The target is a 29.5 kD protein from Nostocales.

Target sequence: MGDDPKTSAPSNIATNSTIFDTTQIAEARSFFQKRWQPPSGLTQTLEYSLTVDVDGSIARILPLNKPAREFIDNTGIPAIGKPFVSGNKSGQNIRIRVVFSPDGKVKTFSESE

Starting antibody, HC variable domain then LC variable domain, each numbered sequentially from its first residue: VH: DVQLVESGGGLVQPGGSRKLSCAASGFTFSEYYMHWVRQAPEMGLEWVAYINNYGYDKYYGDTVKGRFTISRDNPKNTLFLQMTSLRSEDTAMYYCARLGSIDSDDGNSMAYWGQGTSVTVSS VL: NIMLTQSPSSLAVSAGERVTMSCKSTQSLYSKTLNADFLAWYQQKPGQSPKLLIYWASNRASGVPDRFTGSGSGTDFTLTINSVQPEDLAVYYCHQDRGDSTFGGGTKLEIK

Co-folded model of the target and the binder:
Amino acid sequence: MGDDPKTSAPSNIATNSTIFDTTQIAEARSFFQKRWQPPSGLTQTLEYSLTVDVDGSIARILPLNKPAREFIDNTGIPAIGKPFVSGNKSGQNIRIRVVFSPDGKVKTFSESE
Amino acid sequence: DVQLVESGGGLVQPGGSRKLSCAASGFTFSEYYMHWVRQAPEMGLEWVAYINNYGYDKYYGDTVKGRFTISRDNPKNTLFLQMTSLRSEDTAMYYCARLGSIDSDDGNSMAYWGQGTSVTVSS
Amino acid sequence: NIMLTQSPSSLAVSAGERVTMSCKSTQSLYSKTLNADFLAWYQQKPGQSPKLLIYWASNRASGVPDRFTGSGSGTDFTLTINSVQPEDLAVYYCHQDRGDSTFGGGTKLEIK
């Protein structure tokens, strides 16, 4: 399974929730799209798993690959505890997969449990 | 319940080749980045390589670049390390390790390790 | 490459004593975004695989006794064992992945 034809990375169609952005997923993409400027010479994507508290603040930041660790401070990800997206009416934390691309695009997805 | 089991080690001559395997169970293998780390006899740990969960982003330590290839077969829950042009300094215990993912609470550190498989490069 | 230097290379103490060991990095491992450092500590008991003790310099991994404490930031880090037990006989390695992954040379802890 070098290729993942049923759950293409980072696109995930295996659950219908990943086809439609929630409010917070769309807000996260907009937040980063306004801020992401790829460092000169970047050739690989940066991937993160973000946990967002019920009040919309950052609860956890998990860099998933080497470029994500190297360039975390270039992403504009707010520090833990800082405001990020609107509050979540469900009362539960949400997890957002964020992918920063060398071409300047940012993608966001809901992560399943 | 997470288990990682390495195999494929053994005695090999300098210049030879060897393919190591790491069989994974107890977790959804295709969601995790995976590592190889080695340890020469009586020596410290040396990181060898890692691969992303889909298998297309691969990274290597300087001492093995161009000679080793990391790969994975997600349907078979197996990680591989293809070693070529082996040298005496490649003699080591080789470990596979799981690096974090969606559910990781270990700061993306190597939280799970296999028991290792021994490779001896000797003429 | 980011190099890690551990000291001392070995030490021997009696059970119940407090032990500290050092890991120094040639470059800062700190991330202002995480307010944390990309530094981990691993324990390797004789004949066993390494075990994660501490991640992001000061966070204990699941199941690690609270006698193990990681501290430090930037380039200077310390692992402290606040009352050494006989089962703590091991080599302790620091590890960074701010850049390409590297390990320190290890500190061997022996119990008298």

Every structure and every effect on binding described here is a computed estimate from a structure prediction model, not a laboratory measurement.

The first mutant carries LC L34Q/F38W/R98Y. In the parent sequence, LC Leu34 rests against the target's Ile61 and Ile72, and LC Phe38 covers Pro63, Arg69 and Ile72. LC Arg98 hydrogen-bonds to the backbone of Arg69 and forms a salt bridge with Asp73. Carrying L34Q/F38W/R98Y, the complex with the target is predicted to be far less stable than with the parent sequence, which is kept. The model finds no arrangement it trusts, so the new contacts can't be read. A likely factor is that Gln34 puts a polar group against isoleucines while Tyr98 gives up a positive charge facing Asp73.

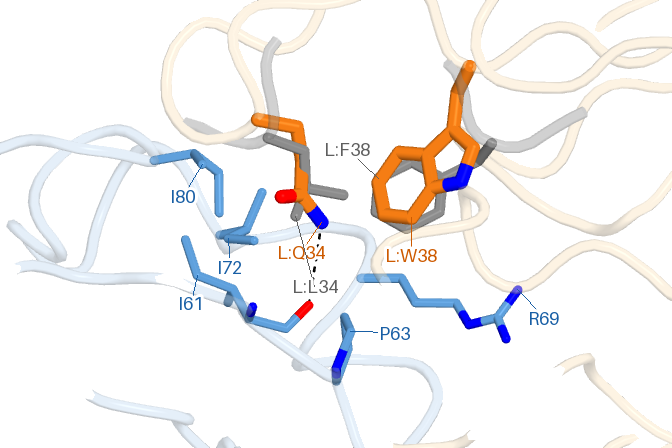
LC L34Q and F38W beside target Ile61, Pro63, Arg69, Ile72 and Ile80, with the old side chains in gray, the new ones in orange and the target in blue. These views use one predicted model apiece and draw its polar contacts as dashes; a bond that most other predictions lack is treated as absent in the text.

The second mutant pairs HC D57E with LC S31D. HC Asp57 only grazes the target's Gln44 and Asn65, while LC Ser31 hydrogen-bonds to Asp73. In the D57E/S31D variant, the binder's predicted hold on the target is much weaker, and the parent sequence stays. Again no trustworthy arrangement emerges. One plausible reason is charge: Asp31 would bring a second negative group up to the target's Asp73.

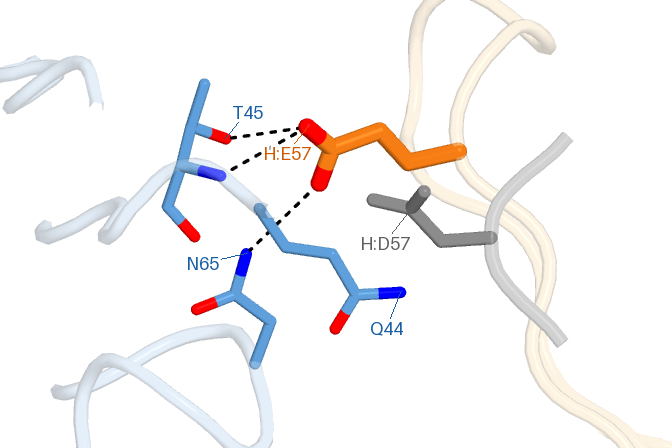
HC D57E with target Gln44, Thr45 and Asn65.

Next come HC Y54K and LC Y30H. HC Tyr54 lies against the target's Ala9, and LC Tyr30 just brushes Asp73. Relative to the parent sequence, Y54K/Y30H makes the binder a roughly equivalent predicted binder of the target, so neither edit is kept. Lys54 now leans on Asp3, an opposite charge, and His30 brushes Asp73 much as tyrosine did. HC Tyr59 loses its packing against Gln44. The gain and the loss may roughly cancel.

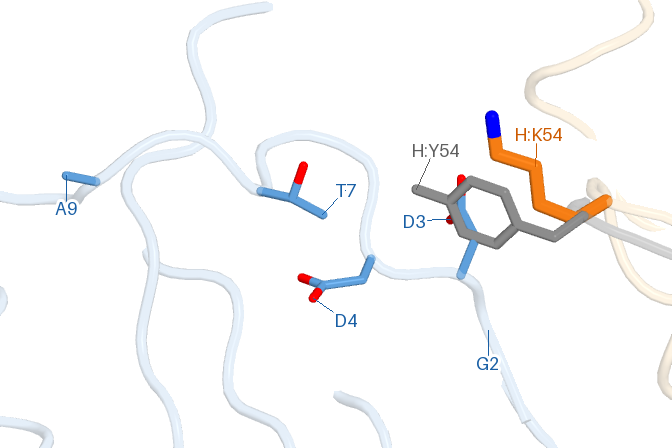
HC Y54K with target Gly2, Asp3, Asp4, Thr7 and Ala9.

The following mutant joins HC Y59S to LC L34F. HC Tyr59 hydrogen-bonds to the target's Gln44 and spreads over Gln44, Lys66 and Pro67; LC Leu34 sits on Ile61 and Ile72. Carrying Y59S/L34F, the complex with the target is predicted to be less stable than with the parent sequence, which remains in place. Phe34 keeps both isoleucines and adds Ile80, but Ser59 only grazes Lys66, and the whole binder settles in a shifted position. The small serine probably leaves much of the tyrosine's surface unfilled, though the two edits aren't separated.

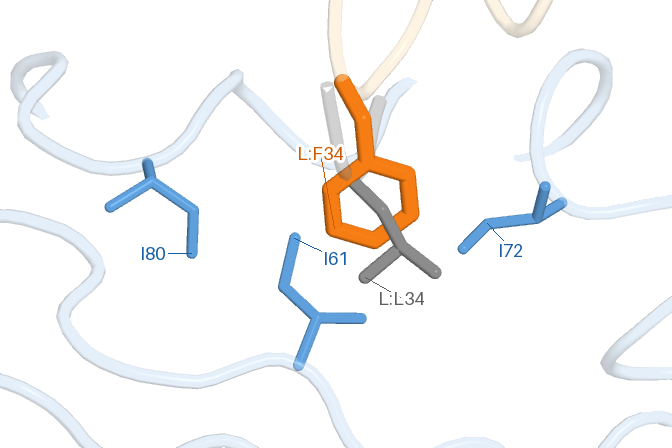
LC L34F with target Ile61, Ile72 and Ile80.

Here the edits are HC S101T/S104E and LC F38H. HC Ser101 has no lasting contact with the target. HC Ser104 hydrogen-bonds to Arg60 through its own backbone, and LC Phe38 covers Pro63, Arg69 and Ile72. In the S101T/S104E/F38H variant, the binder's predicted hold on the target is much weaker, so the parent sequence is unchanged. The model can't place this complex with confidence. A reasonable suspect is His38, smaller and more polar than the phenylalanine it replaces, but the three edits arrive together.

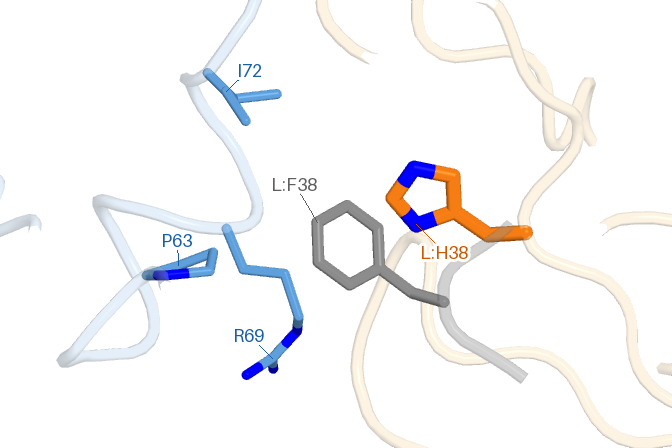
LC F38H with target Pro63, Arg69 and Ile72.

HC Y33F/S104Q and LC R98G follow. HC Tyr33 packs against the target's Leu64 and Asn65, HC Ser104 makes its backbone hydrogen bond to Arg60, and LC Arg98 holds Asp73 and the backbone of Arg69. Relative to the parent sequence, Y33F/S104Q/R98G makes the binder a far poorer predicted binder of the target, and all three edits are dropped. Phe33 keeps the tyrosine's packing. Gln104 merely brushes Arg60, and Gly98, with no side chain, loses both the hydrogen bond and the salt bridge. That lost charge pairing is a likely contributor.

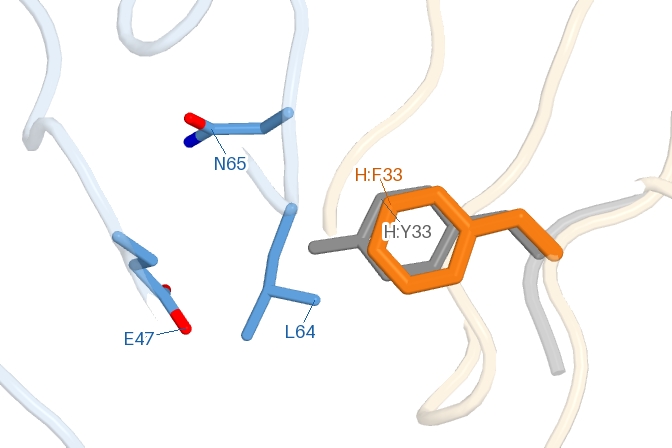
HC Y33F with target Glu47, Leu64 and Asn65.

The next mutant has HC S101D/N108T. HC Ser101 is still without a target contact, while HC Asn108 packs on Leu62 and hydrogen-bonds to the backbone of Pro63. Carrying S101D/N108T, the complex with the target is predicted to be about as stable as with the parent sequence, which carries on unedited. Asp101 also touches nothing, and Thr108 rests on Pro63 without the hydrogen bond. Around them, HC Ile102 and HC Ser104 lose their backbone hydrogen bonds to Arg60 while HC Asp103 gains one. This part of HC seems able to swap one contact for another.

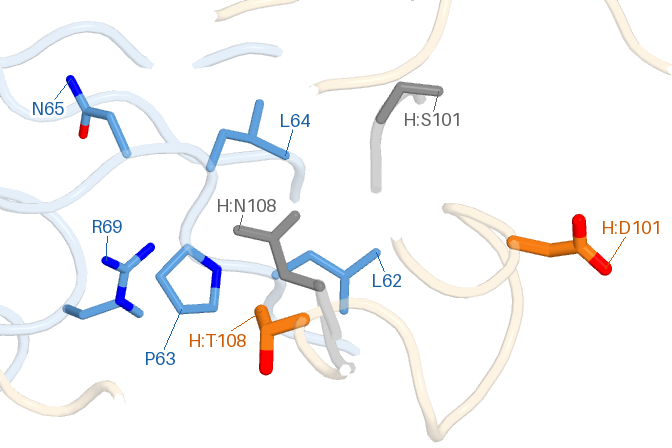
HC N108T and S101D with target Leu62, Pro63, Leu64, Asn65 and Arg69.

HC Y54V/S101D/N108G goes further at the same sites. The old residues are HC Tyr54 against the target's Ala9, the contact-free HC Ser101, and HC Asn108 on Leu62 and Pro63. In the Y54V/S101D/N108G variant, the binder's predicted hold on the target is about unchanged, and the parent sequence stays. Val54 and Asp101 make no lasting contact, and Gly108 just grazes Leu62. The binder shifts, and HC Tyr50 trades Lys66 for Asn65. Despite the smaller side chains, the model sees little cost, which suggests that Tyr54 and Asn108 contribute modestly.

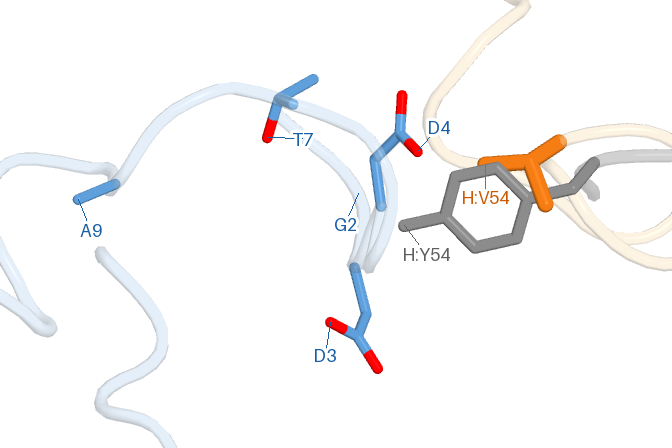
HC Y54V with target Gly2, Asp3, Asp4, Thr7 and Ala9.

Now HC Y56N is combined with HC D57E, an edit met earlier alongside LC S31D. HC Tyr56 has no steady contact, and HC Asp57 only grazes the target's Gln44 and Asn65. Relative to the parent sequence, Y56N/D57E makes the binder a better predicted binder of the target, and both edits are carried forward. Asn56 still touches nothing, but Glu57, one carbon longer, hydrogen-bonds to Asn65. HC Tyr50 meanwhile loses its contacts with Lys66. The new hydrogen bond is a plausible source of the gain, though Y56N isn't tested alone. Since D57E is acceptable here, suspicion in the earlier pair falls more on S31D.

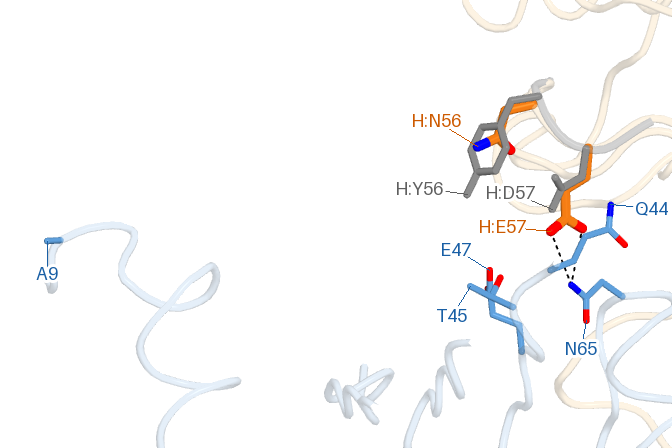
HC D57E and Y56N with target Ala9, Gln44, Thr45, Glu47 and Asn65.

From this new parent sequence, the next mutant takes HC I102E and LC T33K. HC Ile102 packs on the target's Leu62 and Arg95 and makes a backbone hydrogen bond to Arg60. LC Thr33 packs on Ile72 and Ile77 and hydrogen-bonds to Asp73 through both side chain and backbone. Carrying I102E/T33K, the complex with the target is predicted to be far less stable than with the parent sequence, which is retained. Glu102 only brushes Arg95; Lys33 reaches the backbone of Ile77 but loses Asp73. The binder shifts, and HC Glu57 lets go of Asn65. Swapping greasy Ile102 for a charged residue probably costs packing, but the edits can't be told apart.

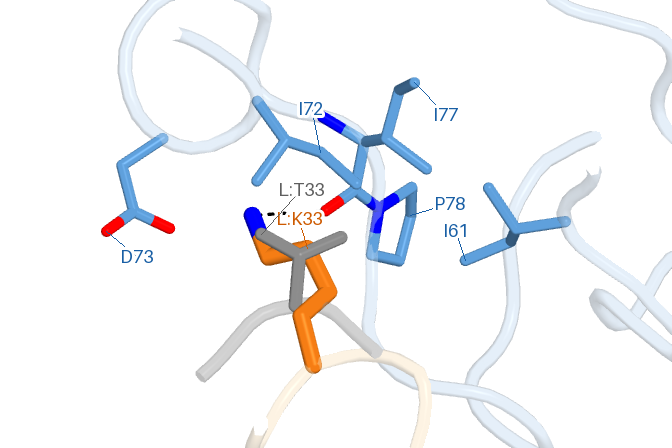
LC T33K with target Ile61, Ile72, Asp73, Ile77 and Pro78.

HC Y54V/N108G returns, this time with LC G99K. In the current parent sequence HC Tyr54 has no steady contact, HC Asn108 grazes the target's Leu62, Pro63 and Arg69, and LC Gly99 grazes Lys66, Arg69 and Glu70. In the Y54V/N108G/G99K variant, the binder's predicted hold on the target is about unchanged, so the parent sequence stands. Val54 and Gly108 make only glancing contacts. Lys99 packs on Glu70, an opposite charge, and its backbone hydrogen-bonds to Lys66, while LC Asp100 loses its packing on Lys66. Gain and loss again look balanced.

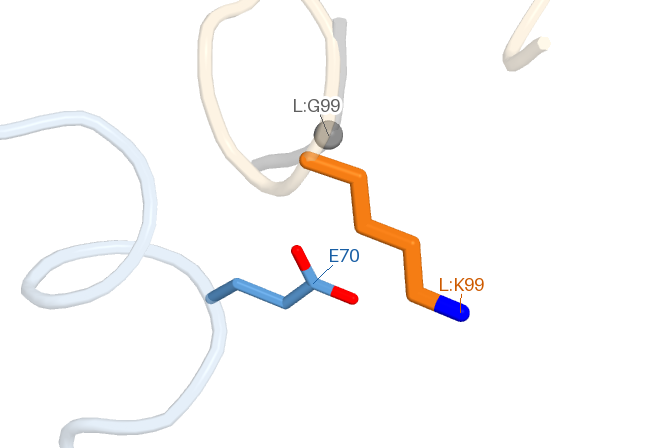
LC G99K with target Glu70.

Three HC tyrosines change together in Y33R/Y50F/Y59F. HC Tyr33 packs on the target's Leu64 and Asn65, HC Tyr50 hydrogen-bonds to the backbone of Leu64, and HC Tyr59 packs on Gln44 and Lys66 with a hydrogen bond to Gln44. Relative to the parent sequence, Y33R/Y50F/Y59F makes the binder a better predicted binder of the target, and all three edits are carried forward. Arg33 takes over the hydrogen bond to the backbone of Leu64, Phe50 only grazes that residue, and Phe59 gives up its hydrogen bond but adds Pro67 to its packing. HC Ile102 also gains packing on Leu64. The polar reach of Arg33 and the greasy face of Phe59 both suit their surroundings, but nothing here isolates either.

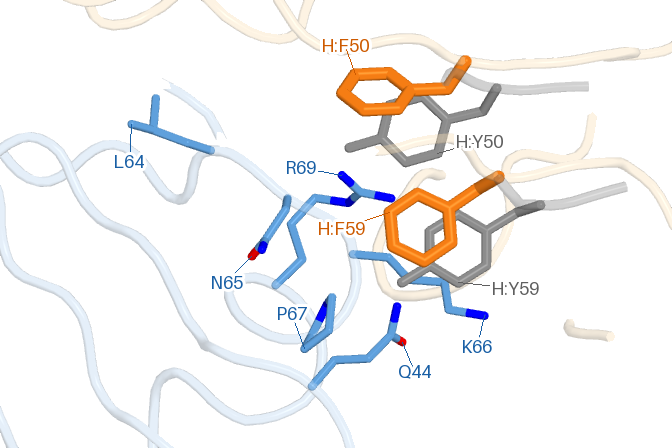
HC Y59F and Y50F with target Gln44, Leu64, Asn65, Lys66, Pro67 and Arg69.

HC E57D/F59Y puts back two earlier residues. HC Glu57 hydrogen-bonds to and packs on the target's Asn65, and HC Phe59 covers Gln44, Lys66 and Pro67. Carrying E57D/F59Y, the complex with the target is predicted to be about as stable as with the parent sequence, which is kept as it is. Asp57 keeps the hydrogen bond to Asn65, and Tyr59 keeps the packing and regains its hydrogen bond to Gln44. With the contacts so similar, a similar result is unsurprising.

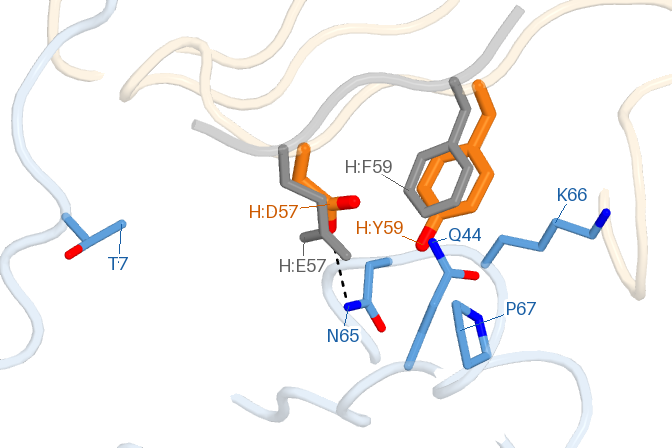
HC F59Y and E57D with target Thr7, Gln44, Asn65, Lys66 and Pro67.

On the other chain, LC Y30K/S31Y changes two neighbors. LC Tyr30 brushes the target's Asp73, and LC Ser31 hydrogen-bonds to it. In the Y30K/S31Y variant, the binder's predicted hold on the target is much weaker, and the parent sequence stays. Lys30 finds no steady contact. Tyr31 packs on Arg69 and Ile72 and hydrogen-bonds to the backbone of Arg69, but LC Lys32 and LC Thr33 lose their backbone hydrogen bonds to Asp73, and LC Phe38 loses Ile72. The bulkier tyrosine probably disturbs its neighbors more than its own contacts repay.

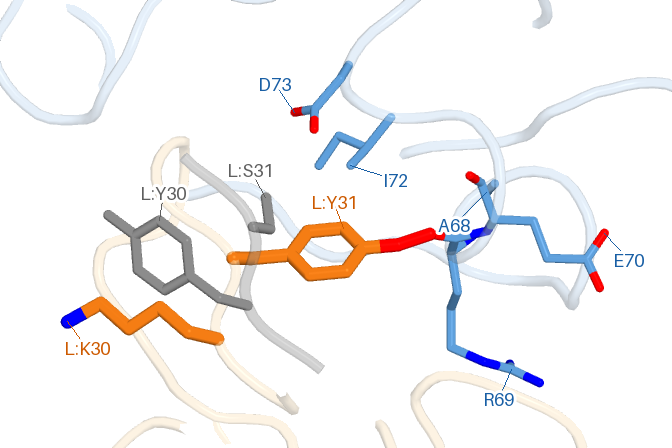
LC S31Y and Y30K with target Ala68, Arg69, Glu70, Ile72 and Asp73.

The mutant HC N56Y/N108L with LC D97N again mixes chains. HC Asn56 touches nothing; HC Asn108 packs on the target's Leu62 and hydrogen-bonds to the backbone of Pro63; LC Asp97 packs on Arg69, with a backbone hydrogen bond and a salt bridge to it. Relative to the parent sequence, N56Y/N108L/D97N makes the binder a poorer predicted binder of the target, and none of the edits is kept. Leu108 packs more widely, over Leu62, Pro63 and Arg69, and Tyr56 grazes Glu47. Asn97 keeps its other contacts but, being neutral, can't form the salt bridge. HC Arg33 also loses Leu64. The lost charge pairing is a likely part of the cost.

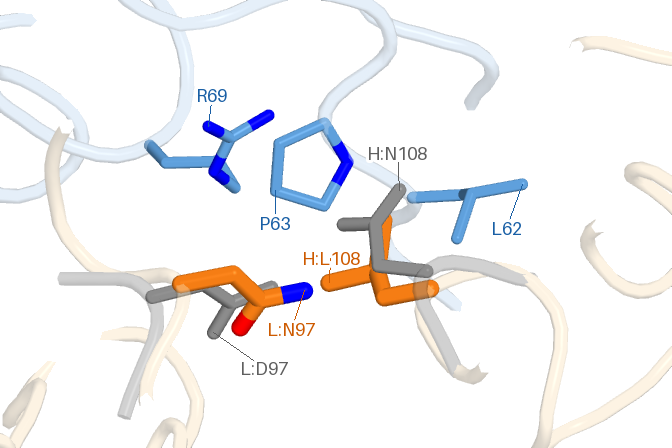
HC N108L and LC D97N with target Leu62, Pro63 and Arg69.

The best design overall is therefore the parent sequence as it now stands, with HC Y33R/Y50F/Y56N/D57E/Y59F and an unchanged LC. It is predicted to bind far better than the starting antibody.

Final sequence: VH: DVQLVESGGGLVQPGGSRKLSCAASGFTFSEYRMHWVRQAPEMGLEWVAFINNYGNEKFYGDTVKGRFTISRDNPKNTLFLQMTSLRSEDTAMYYCARLGSIDSDDGNSMAYWGQGTSVTVSS VL: NIMLTQSPSSLAVSAGERVTMSCKSTQSLYSKTLNADFLAWYQQKPGQSPKLLIYWASNRASGVPDRFTGSGSGTDFTLTINSVQPEDLAVYYCHQDRGDSTFGGGTKLEIK

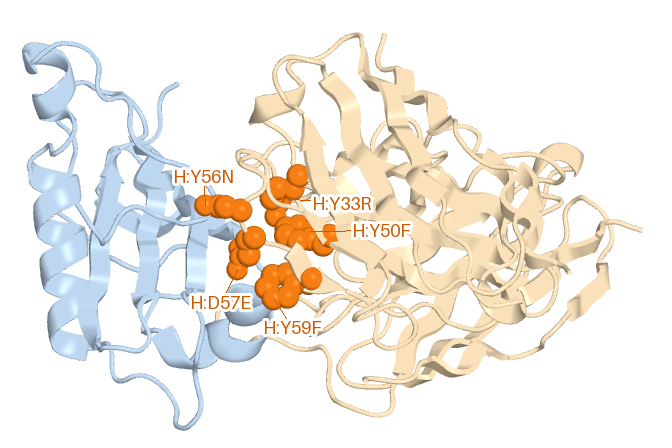
The whole final complex, target in pale blue and binder in pale orange, with the side chains that differ from the start as orange spheres.

What this target wants, as far as the predictions go, is an LC left largely alone and an HC tuned around the target's Leu64, Asn65 and Lys66. On LC, the predictions favor greasy residues at 34 and 38 against the target's isoleucines and Pro63, and a small polar residue at 31 and 33 beside Asp73. They also favor a positive charge at 98 for Asp73 and a negative one at 97 for Arg69. Every edit tried at these six positions sits in a mutant that scores worse, though always in company, so the individual costs remain uncertain. LC 99 tolerates lysine.

On HC, position 59 favors a large aromatic: phenylalanine and tyrosine both serve, while serine appears only in a weaker mutant. An acid at 57 suits Asn65, with glutamate and aspartate close to equal in the latest background. Arginine at 33 comes with a gain, shared with two other edits. A greasy residue looks sensible at 102, where glutamate accompanies a large loss. Positions 54 and 108 are forgiving of small replacements, so they offer room to explore. The things to avoid are a negative charge near Asp73, polar or undersized side chains in the greasy LC patch, and edits that break the charge pairs with Arg69 and Asp73.